The target is ribosomal protein L19 from malvids, possibly just one domain of it.

Target sequence: MVSLKLQKRLAASVLKCGRGKVWLDPNEINEISMANSRQNVRKLVKDGFIIRKPTKIHSRSRARRMKEAKRKGRHSGYGKRRGTREARLPTKILWMRRMRVLRSAL

Starting nanobody, numbered sequentially rather than by an antibody scheme: QVQLAESGGGLVQPGGSLRLSCSASGGSSATFEEGWYRQAPGKQRELVASIRYFPGEETNYADSVKGRFTISRDNVEKRVYLEMNNLKPEDTAVYYCNAERRDGDYWGQGTQVTVSS

Structure prediction before any mutation:
């Protein structure tokens, strides 16, 4: 198995973030593994194969708001509504469907 | 540009197994998500299974295939597999490989899976 420990460390340094915020494209492992310098890693970042992930705070904020709303008895009615439910629960699926419809209309 | 190719489809008896494979050629863009969709005649195309890579890893299955189908990937060979076990006649459809990449959304031509006695 190809190790990307060096590449992740270099990418974290280049992106000025923790290693947990570094995304390495898992489908390009062989190409990423050949990057053995900060400059090689900068090229991969520029090309989009290494990305600084969005802050998890947004995900944690959403979870905290959901937990707090449940404690206060709110959002139960909103969870029953189609628009709200579709916008929240199937976000990945809904986003995929929207993008696929727009692109496959070719 | 990117071209996706499916293989492994065919005719199989109920209770049988098939393994679909999808490979990509051409293009140079990060892959955010890959998956398998199917479309039976007269029906809308539906998600079967997917693996998301960005921003985090997540695997999803349609309820109708949970426990019977397994999606997996080989990052070295850059292939995505769909292991289909305990096949039923209602699984009969054209199965499409799909890849969401940074530069676009790509589909294969489809491979026919027929489950019949």

All structures and binding effects here are computed predictions, not laboratory measurements.

## Round 1: S29A, A30G, F32Y

Together, the CDR1 changes S29A, A30G and F32Y are predicted to impair binding. In the starting design, Ser29 grazes target Asp25 and Phe49, Ala30 rests against target Trp23 and Phe49, and Phe32 lies on target Trp23 and Ile51. The variant cannot be placed reliably on the target. Removing a methyl group and adding a ring hydroxyl may both disturb this hydrophobic patch, but the round does not separate the changes. The starting design remains the incumbent, meaning the best so far.

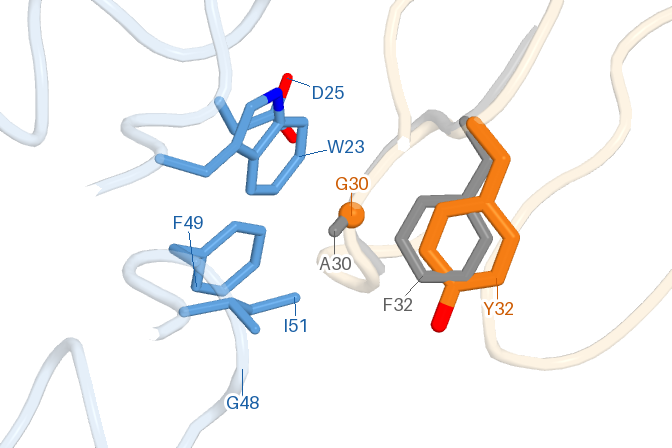
A30G and F32Y overlaid on the earlier pose, with old side chains gray, new ones orange, and target residues including Trp23, Phe49 and Ile51 blue. In every panel, a dashed line is a polar contact in that particular model; the text counts only contacts that most of the models share.

## Round 2: D103Y

D103Y, in CDR3, is expected to hurt. Binder Asp103 has no consistent partner on the target, and the tyrosine variant has no dependable binding pose, so the contacts do not explain the result. The incumbent stays.

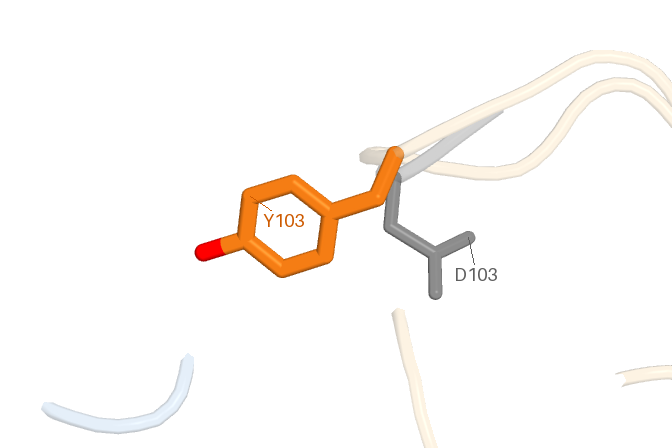
D103Y overlaid on the earlier pose, with no target residue near enough to draw.

## Round 3: Y53Q, F54W, R102H

With Y53Q and F54W in CDR2 and R102H in CDR3, the nanobody is predicted to bind worse. In the incumbent, Tyr53 leans on target Pro26 and hydrogen-bonds through its backbone to target Trp23, while Phe54 covers target Trp23 and Ile51. Binder Arg102 sits against target Gly48 and hydrogen-bonds to the backbone of target Asp47. The variant's position is uncertain, and any of these altered contact residues could be responsible. None of the changes is kept.

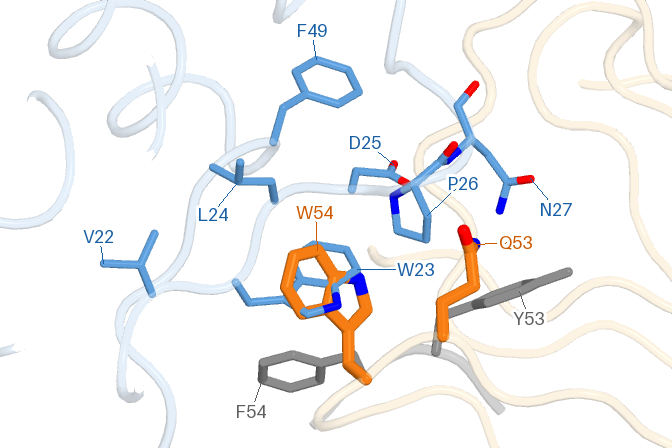
F54W and Y53Q superimposed on the earlier pose, near target Trp23, Pro26 and Phe49.

## Round 4: E34D, R52K, N98H

The predicted effect of E34D, R52K and N98H, one in each CDR, is negative. Binder Glu34 only brushes target Asn27, and binder Arg52 and Asn98 make no lasting contact. No trustworthy complex emerges for the variant, and such sparse contacts leave the cause unclear. The set is dropped.

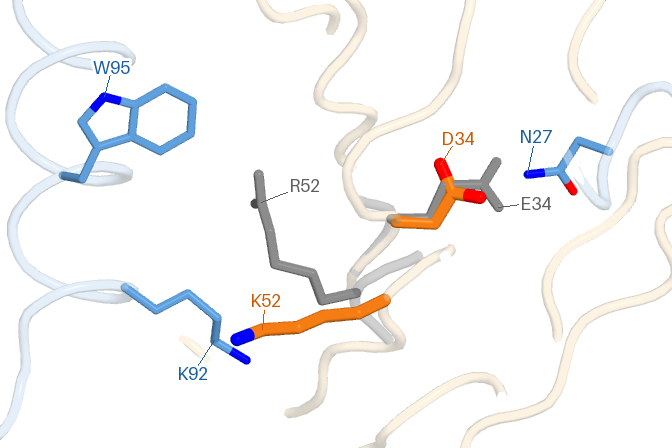
R52K and E34D placed on the earlier pose, with target Asn27, Lys92 and Trp95.

## Round 5: F54A

F54A is predicted to impair binding and is discarded. The incumbent's CDR2 phenyl ring lies against target Trp23 and Ile51, whereas the alanine variant has no well-defined pose. A methyl group probably covers too little of this nonpolar surface to replace the ring.

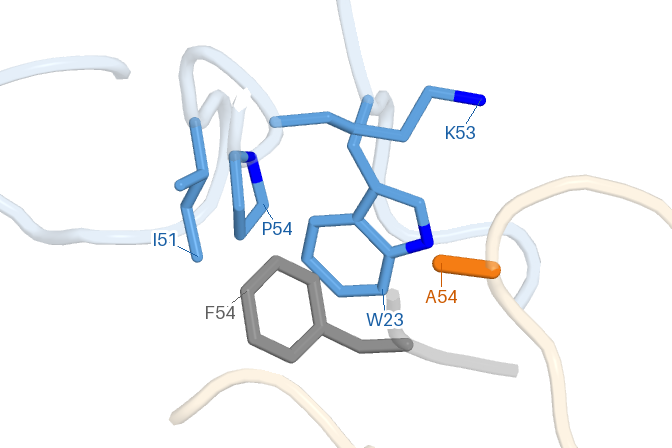
F54A overlaid on the earlier pose, beside target Trp23, Ile51, Lys53 and Pro54.

## Round 6: E34D, Y53F, R102Q

Combining E34D, Y53F and R102Q is expected to hurt, so the incumbent stands. The changes shorten the binder's acid near target Asn27, remove the hydroxyl from the ring on target Pro26, and replace the arginine that reaches the backbone of target Asp47. Phenylalanine could in principle retain the backbone hydrogen bond to target Trp23, but the modelled complex is too uncertain to show what survives or which change matters.

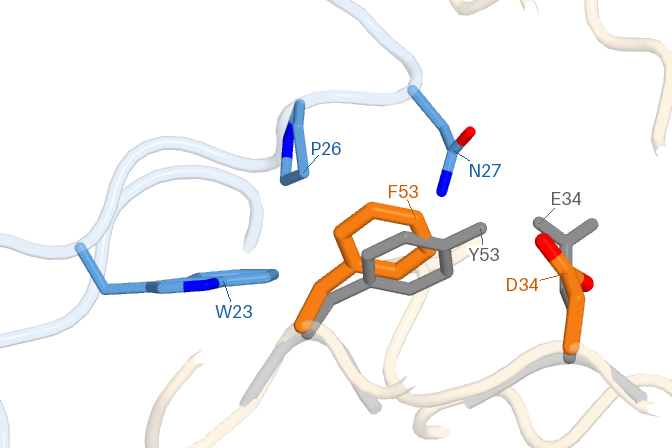
Y53F and E34D superimposed on the earlier pose, near target Trp23, Pro26 and Asn27.

## Round 7: D105N

The predicted effect of D105N, in CDR3, is about neutral. Binder Asp105 forms a salt bridge with target Arg100. With the uncharged asparagine, the pose shifts and this position has no steady partner. The salt bridge therefore seems to contribute little, or the shift makes up for it. The incumbent is retained.

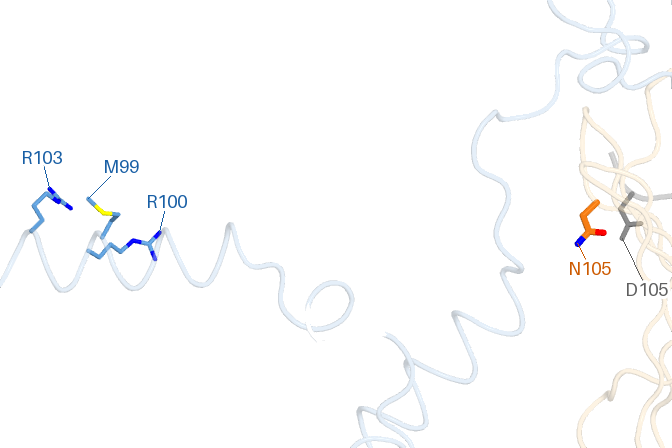
D105N with target Met99, Arg100 and Arg103.

## Round 8: F54I

The F54I variant is predicted to bind worse and is set aside. Isoleucine keeps this CDR2 position hydrophobic, yet the ring's contact with target Trp23 and Ile51 gives way to an unresolved pose. Taken with the alanine result, this suggests that the site favors phenylalanine's flat shape and reach as well as its nonpolar character.

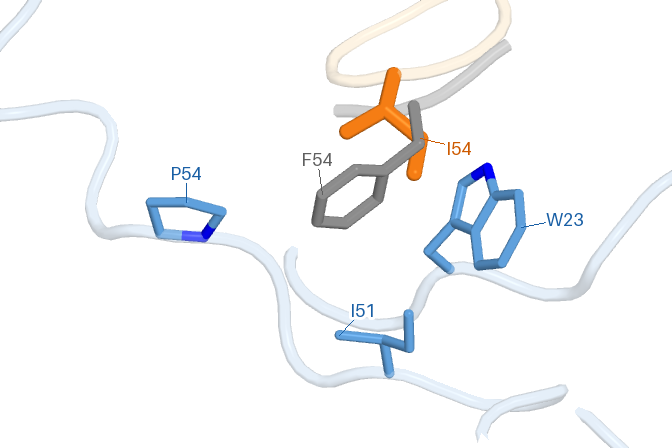
F54I placed on the earlier pose, beside target Trp23, Ile51 and Pro54.

## Round 9: T31S

T31S, in CDR1, is expected to hurt. Binder Thr31 hydrogen-bonds to target Asp25 through its backbone, which serine could also do, but the variant finds no reliable placement. The contact alone does not explain this; threonine's branched side chain may help shape the loop. Thr31 stays.

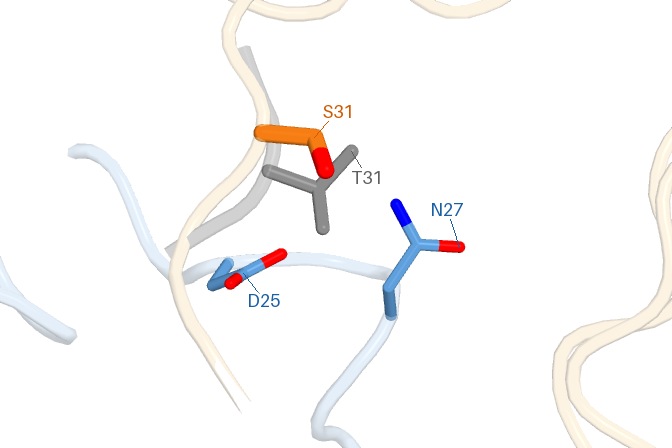
T31S overlaid on the earlier pose, with target Asp25 and Asn27.

## Round 10: P55N

For P55N, in CDR2, the predicted effect is negative. Binder Pro55 makes only glancing contact with target Trp23, Lys53 and Pro54, and the asparagine's contacts cannot be assigned with confidence. Proline restricts the backbone, so it may serve to position the neighboring binder Phe54. The change is not adopted.

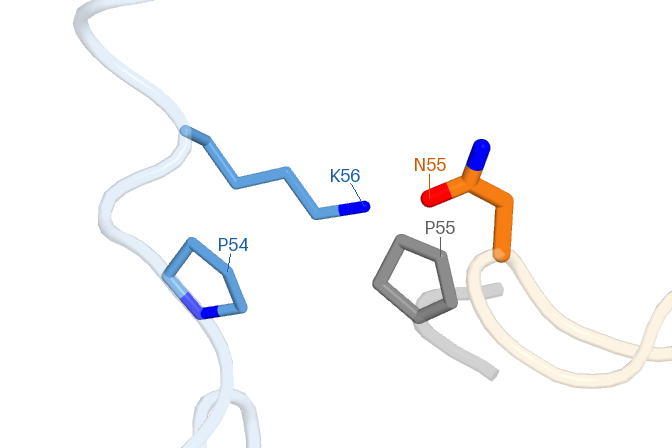
P55N superimposed on the earlier pose, near target Pro54 and Lys56.

## Round 11: F32L

F32L is predicted to impair binding, leaving the incumbent in place. Phe32 in CDR1 shares target Trp23 and Ile51 with binder Phe54, and the leucine variant yields no convincing pose. A smaller aliphatic side chain probably fits against the tryptophan less well than an aromatic ring does.

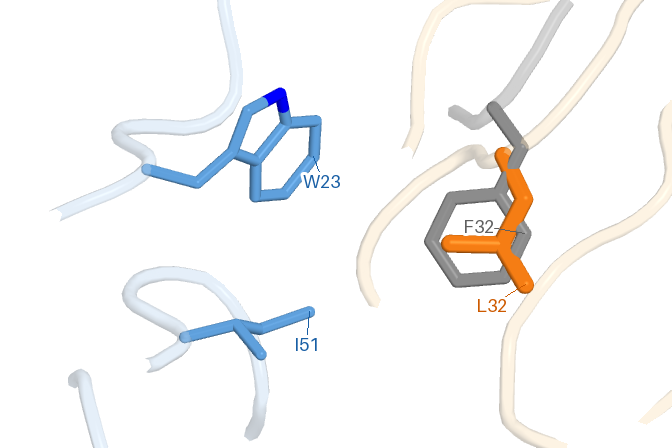
F32L beside target Trp23 and Ile51.

## Round 12: D105E

D105E is expected to leave binding about the same. The negative charge remains, but the pose moves, and the salt bridge to target Arg100 is replaced by a faint contact with target Arg103. As with asparagine, losing that bridge has no clear cost, which suggests a tolerant CDR3 position. The incumbent keeps Asp105.

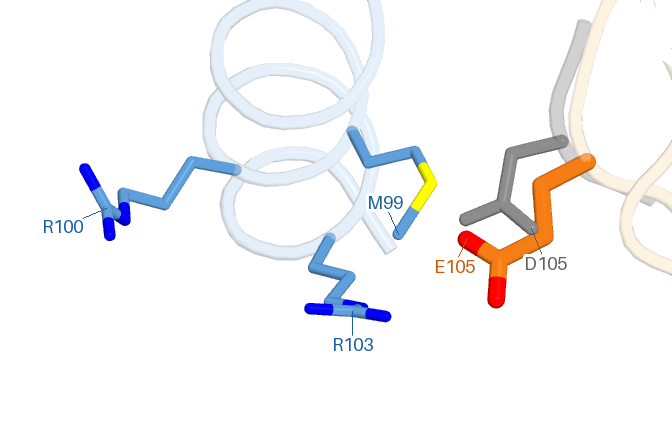
D105E with target Met99, Arg100 and Arg103.

## Round 13: S29L

With S29L in CDR1, the design is predicted to bind worse. Binder Ser29 skims target Asp25 and Phe49, and the leucine variant cannot be positioned with confidence. A bulky nonpolar group may crowd the loop or sit poorly beside the aspartate, though these light contacts are thin evidence. Serine is retained.

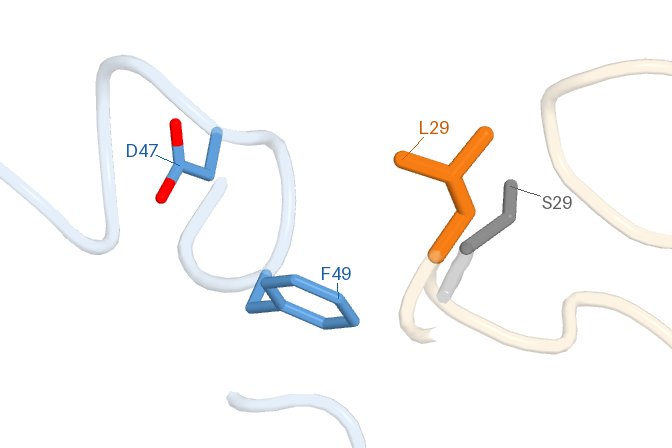
S29L placed on the earlier pose, near target Asp47 and Phe49.

## Round 14: F32Y

On its own, F32Y is expected to hurt. It adds just a hydroxyl to the CDR1 ring lying on target Trp23 and Ile51, yet the pose becomes uncertain. Burying a polar group on this patch may be costly. This change could account for the result of round 1, although that does not clear the other changes made there. The incumbent keeps Phe32.

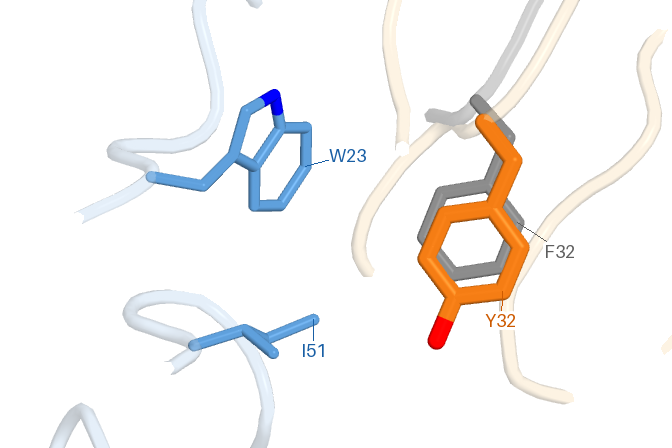
F32Y beside target Trp23 and Ile51.

## Round 15: A30G, E57V, E100D

Together, A30G in CDR1, E57V in CDR2 and E100D in CDR3 are predicted to improve binding, and the variant becomes the incumbent. Where binder Ala30 lay against target Trp23 and Phe49, Gly30 makes a backbone-to-backbone hydrogen bond with target Asp47. Neither glutamate had a stable partner, but binder Val57 now grazes target Pro26, and binder Asp100 forms a salt bridge with target Arg103.

The pose shifts, bringing binder Phe32 onto target Met99, binder Arg52 onto target Trp95, and binder Phe54 onto target Pro54. Glycine may let the backbones approach, and the shorter acid may place its charge better against the basic helix. No single change can be credited, and A30G also appears in the unfavorable combination of round 1.

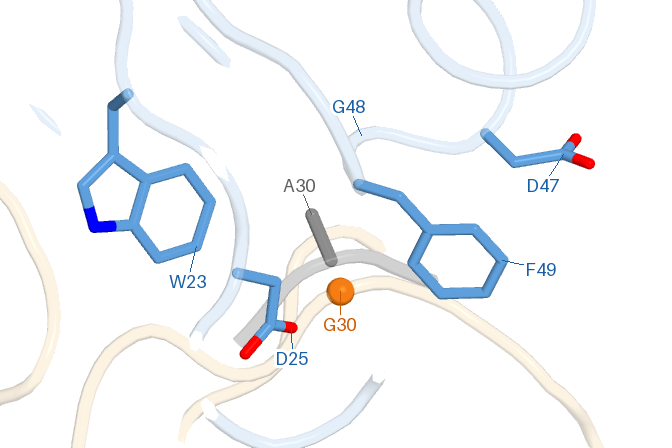
A30G among target Trp23, Asp25, Asp47, Gly48 and Phe49.

## Round 16: G30T

Made on the new incumbent, G30T has a negative predicted effect. Binder Thr30 contacts target Trp23 and hydrogen-bonds to the backbone of target Gly48, in place of glycine's bond to target Asp47. As the pose moves, binder Thr31 loses its backbone bond to target Asp25, and binder Arg52 and Phe54 leave target Trp95 and Pro54, respectively. The branched side chain seems to gain local contacts at the expense of the wider fit. Gly30 is kept.

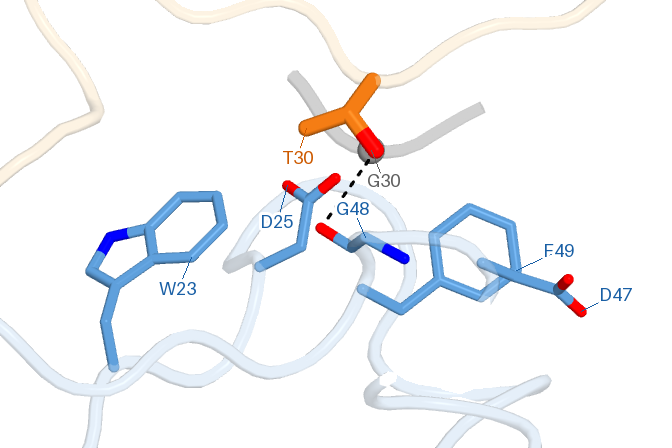
G30T among target Trp23, Asp25, Asp47, Gly48 and Phe49.

## Round 17: R102Y

R102Y, in CDR3, is expected to help and is carried forward. The incumbent's Arg102 lies against target Gly48 and Leu106 and hydrogen-bonds to the latter's backbone. Tyr102 instead nestles against target Asp47, Gly48 and Met96, with its own backbone bonding to target Arg100. A rigid ring plausibly fills the space between these two parts of the target better than a flexible, charged chain.

The pose shifts again. Binder Phe32 and Phe54 both reach target Ile93, and binder Asp100 gains a salt bridge with target Arg97. In exchange, binder Phe32 leaves target Met99, binder Arg52 leaves target Trp95, and a salt bridge between binder Glu33 and target Lys92 breaks.

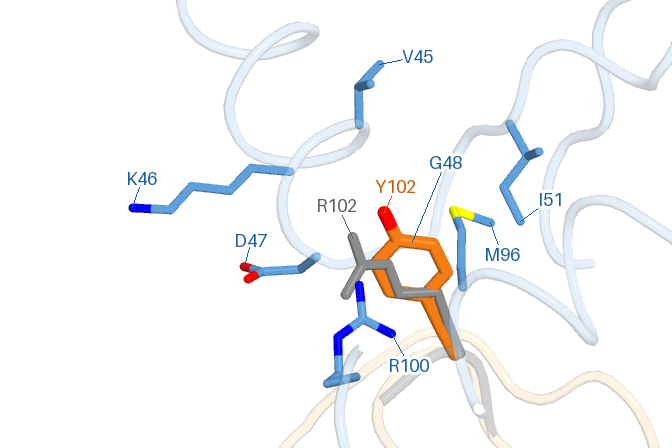
R102Y with the old binder overlaid on the new pose, near target Asp47, Gly48, Met96 and Arg100.

## Round 18: D103Y

Applied to this incumbent, D103Y is predicted to improve binding and is adopted. Binder Asp103 only just reaches target Arg100. Tyr103 lies against target Asp47, Met96 and Arg100, hydrogen-bonds to target Asp47 and the backbone of target Lys46, and bonds through its own backbone to target Arg100. Tyrosine suits such a mixed surface because it offers both a broad ring and a hydroxyl.

Elsewhere, binder Phe32 gains target Leu89, and target Arg85 picks up a salt bridge from binder Glu33 and a hydrogen bond from framework Tyr37. Binder Phe54 loses contact with target Ile93. The same change is predicted to hurt in round 2, so the intervening changes have probably brought this CDR3 position within reach of the target.

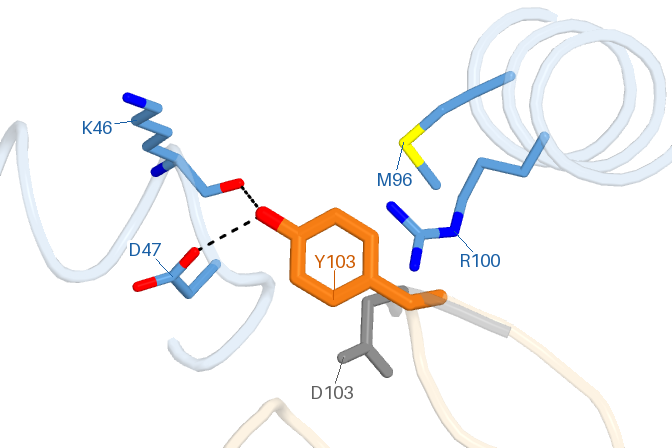
D103Y with target Lys46, Asp47, Met96 and Arg100.

## The final design

The round 18 design is the best overall, carrying A30G, E57V, E100D, R102Y and D103Y. It is predicted to bind far better than the starting nanobody, and its interface is modelled with confidence.

Final sequence: QVQLAESGGGLVQPGGSLRLSCSASGGSSGTFEEGWYRQAPGKQRELVASIRYFPGVETNYADSVKGRFTISRDNVEKRVYLEMNNLKPEDTAVYYCNADRYYGDYWGQGTQVTVSS

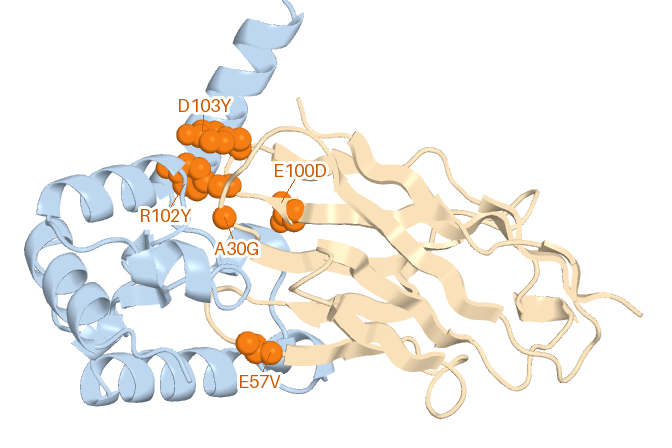
The whole final complex, with the target pale blue, the binder pale orange, and side chains that differ from the start as orange spheres.

## What this target wants

The predictions favor phenylalanine at binder positions 32 and 54, covering a hydrophobic surface built around target Trp23, Ile51 and Leu89. They also favor tyrosines at binder positions 102 and 103, spanning target Asp47 and the helix bearing Met96 and Arg100. The benefit of Tyr103 depends on the rest of the design.

Around these rings, binder Gly30, Thr31 and Tyr53 make backbone hydrogen bonds to target Asp47, Asp25 and Trp23, respectively. Acidic side chains complement the target's arginines: binder Glu33, Asp100 and Asp105 pair with target Arg85, and Asp100 also reaches target Arg97. Framework Lys78 pairs with target Glu28. Not every salt bridge need matter, since binder position 105 tolerates asparagine or glutamate in the starting design.

The predictions argue against leucine or tyrosine at binder position 32, alanine or isoleucine at 54, and added bulk such as leucine at 29 or threonine at 30. They also favor keeping binder Thr31 and Pro55, whose side chains may hold the loops in the shape that presents the phenylalanines to the target.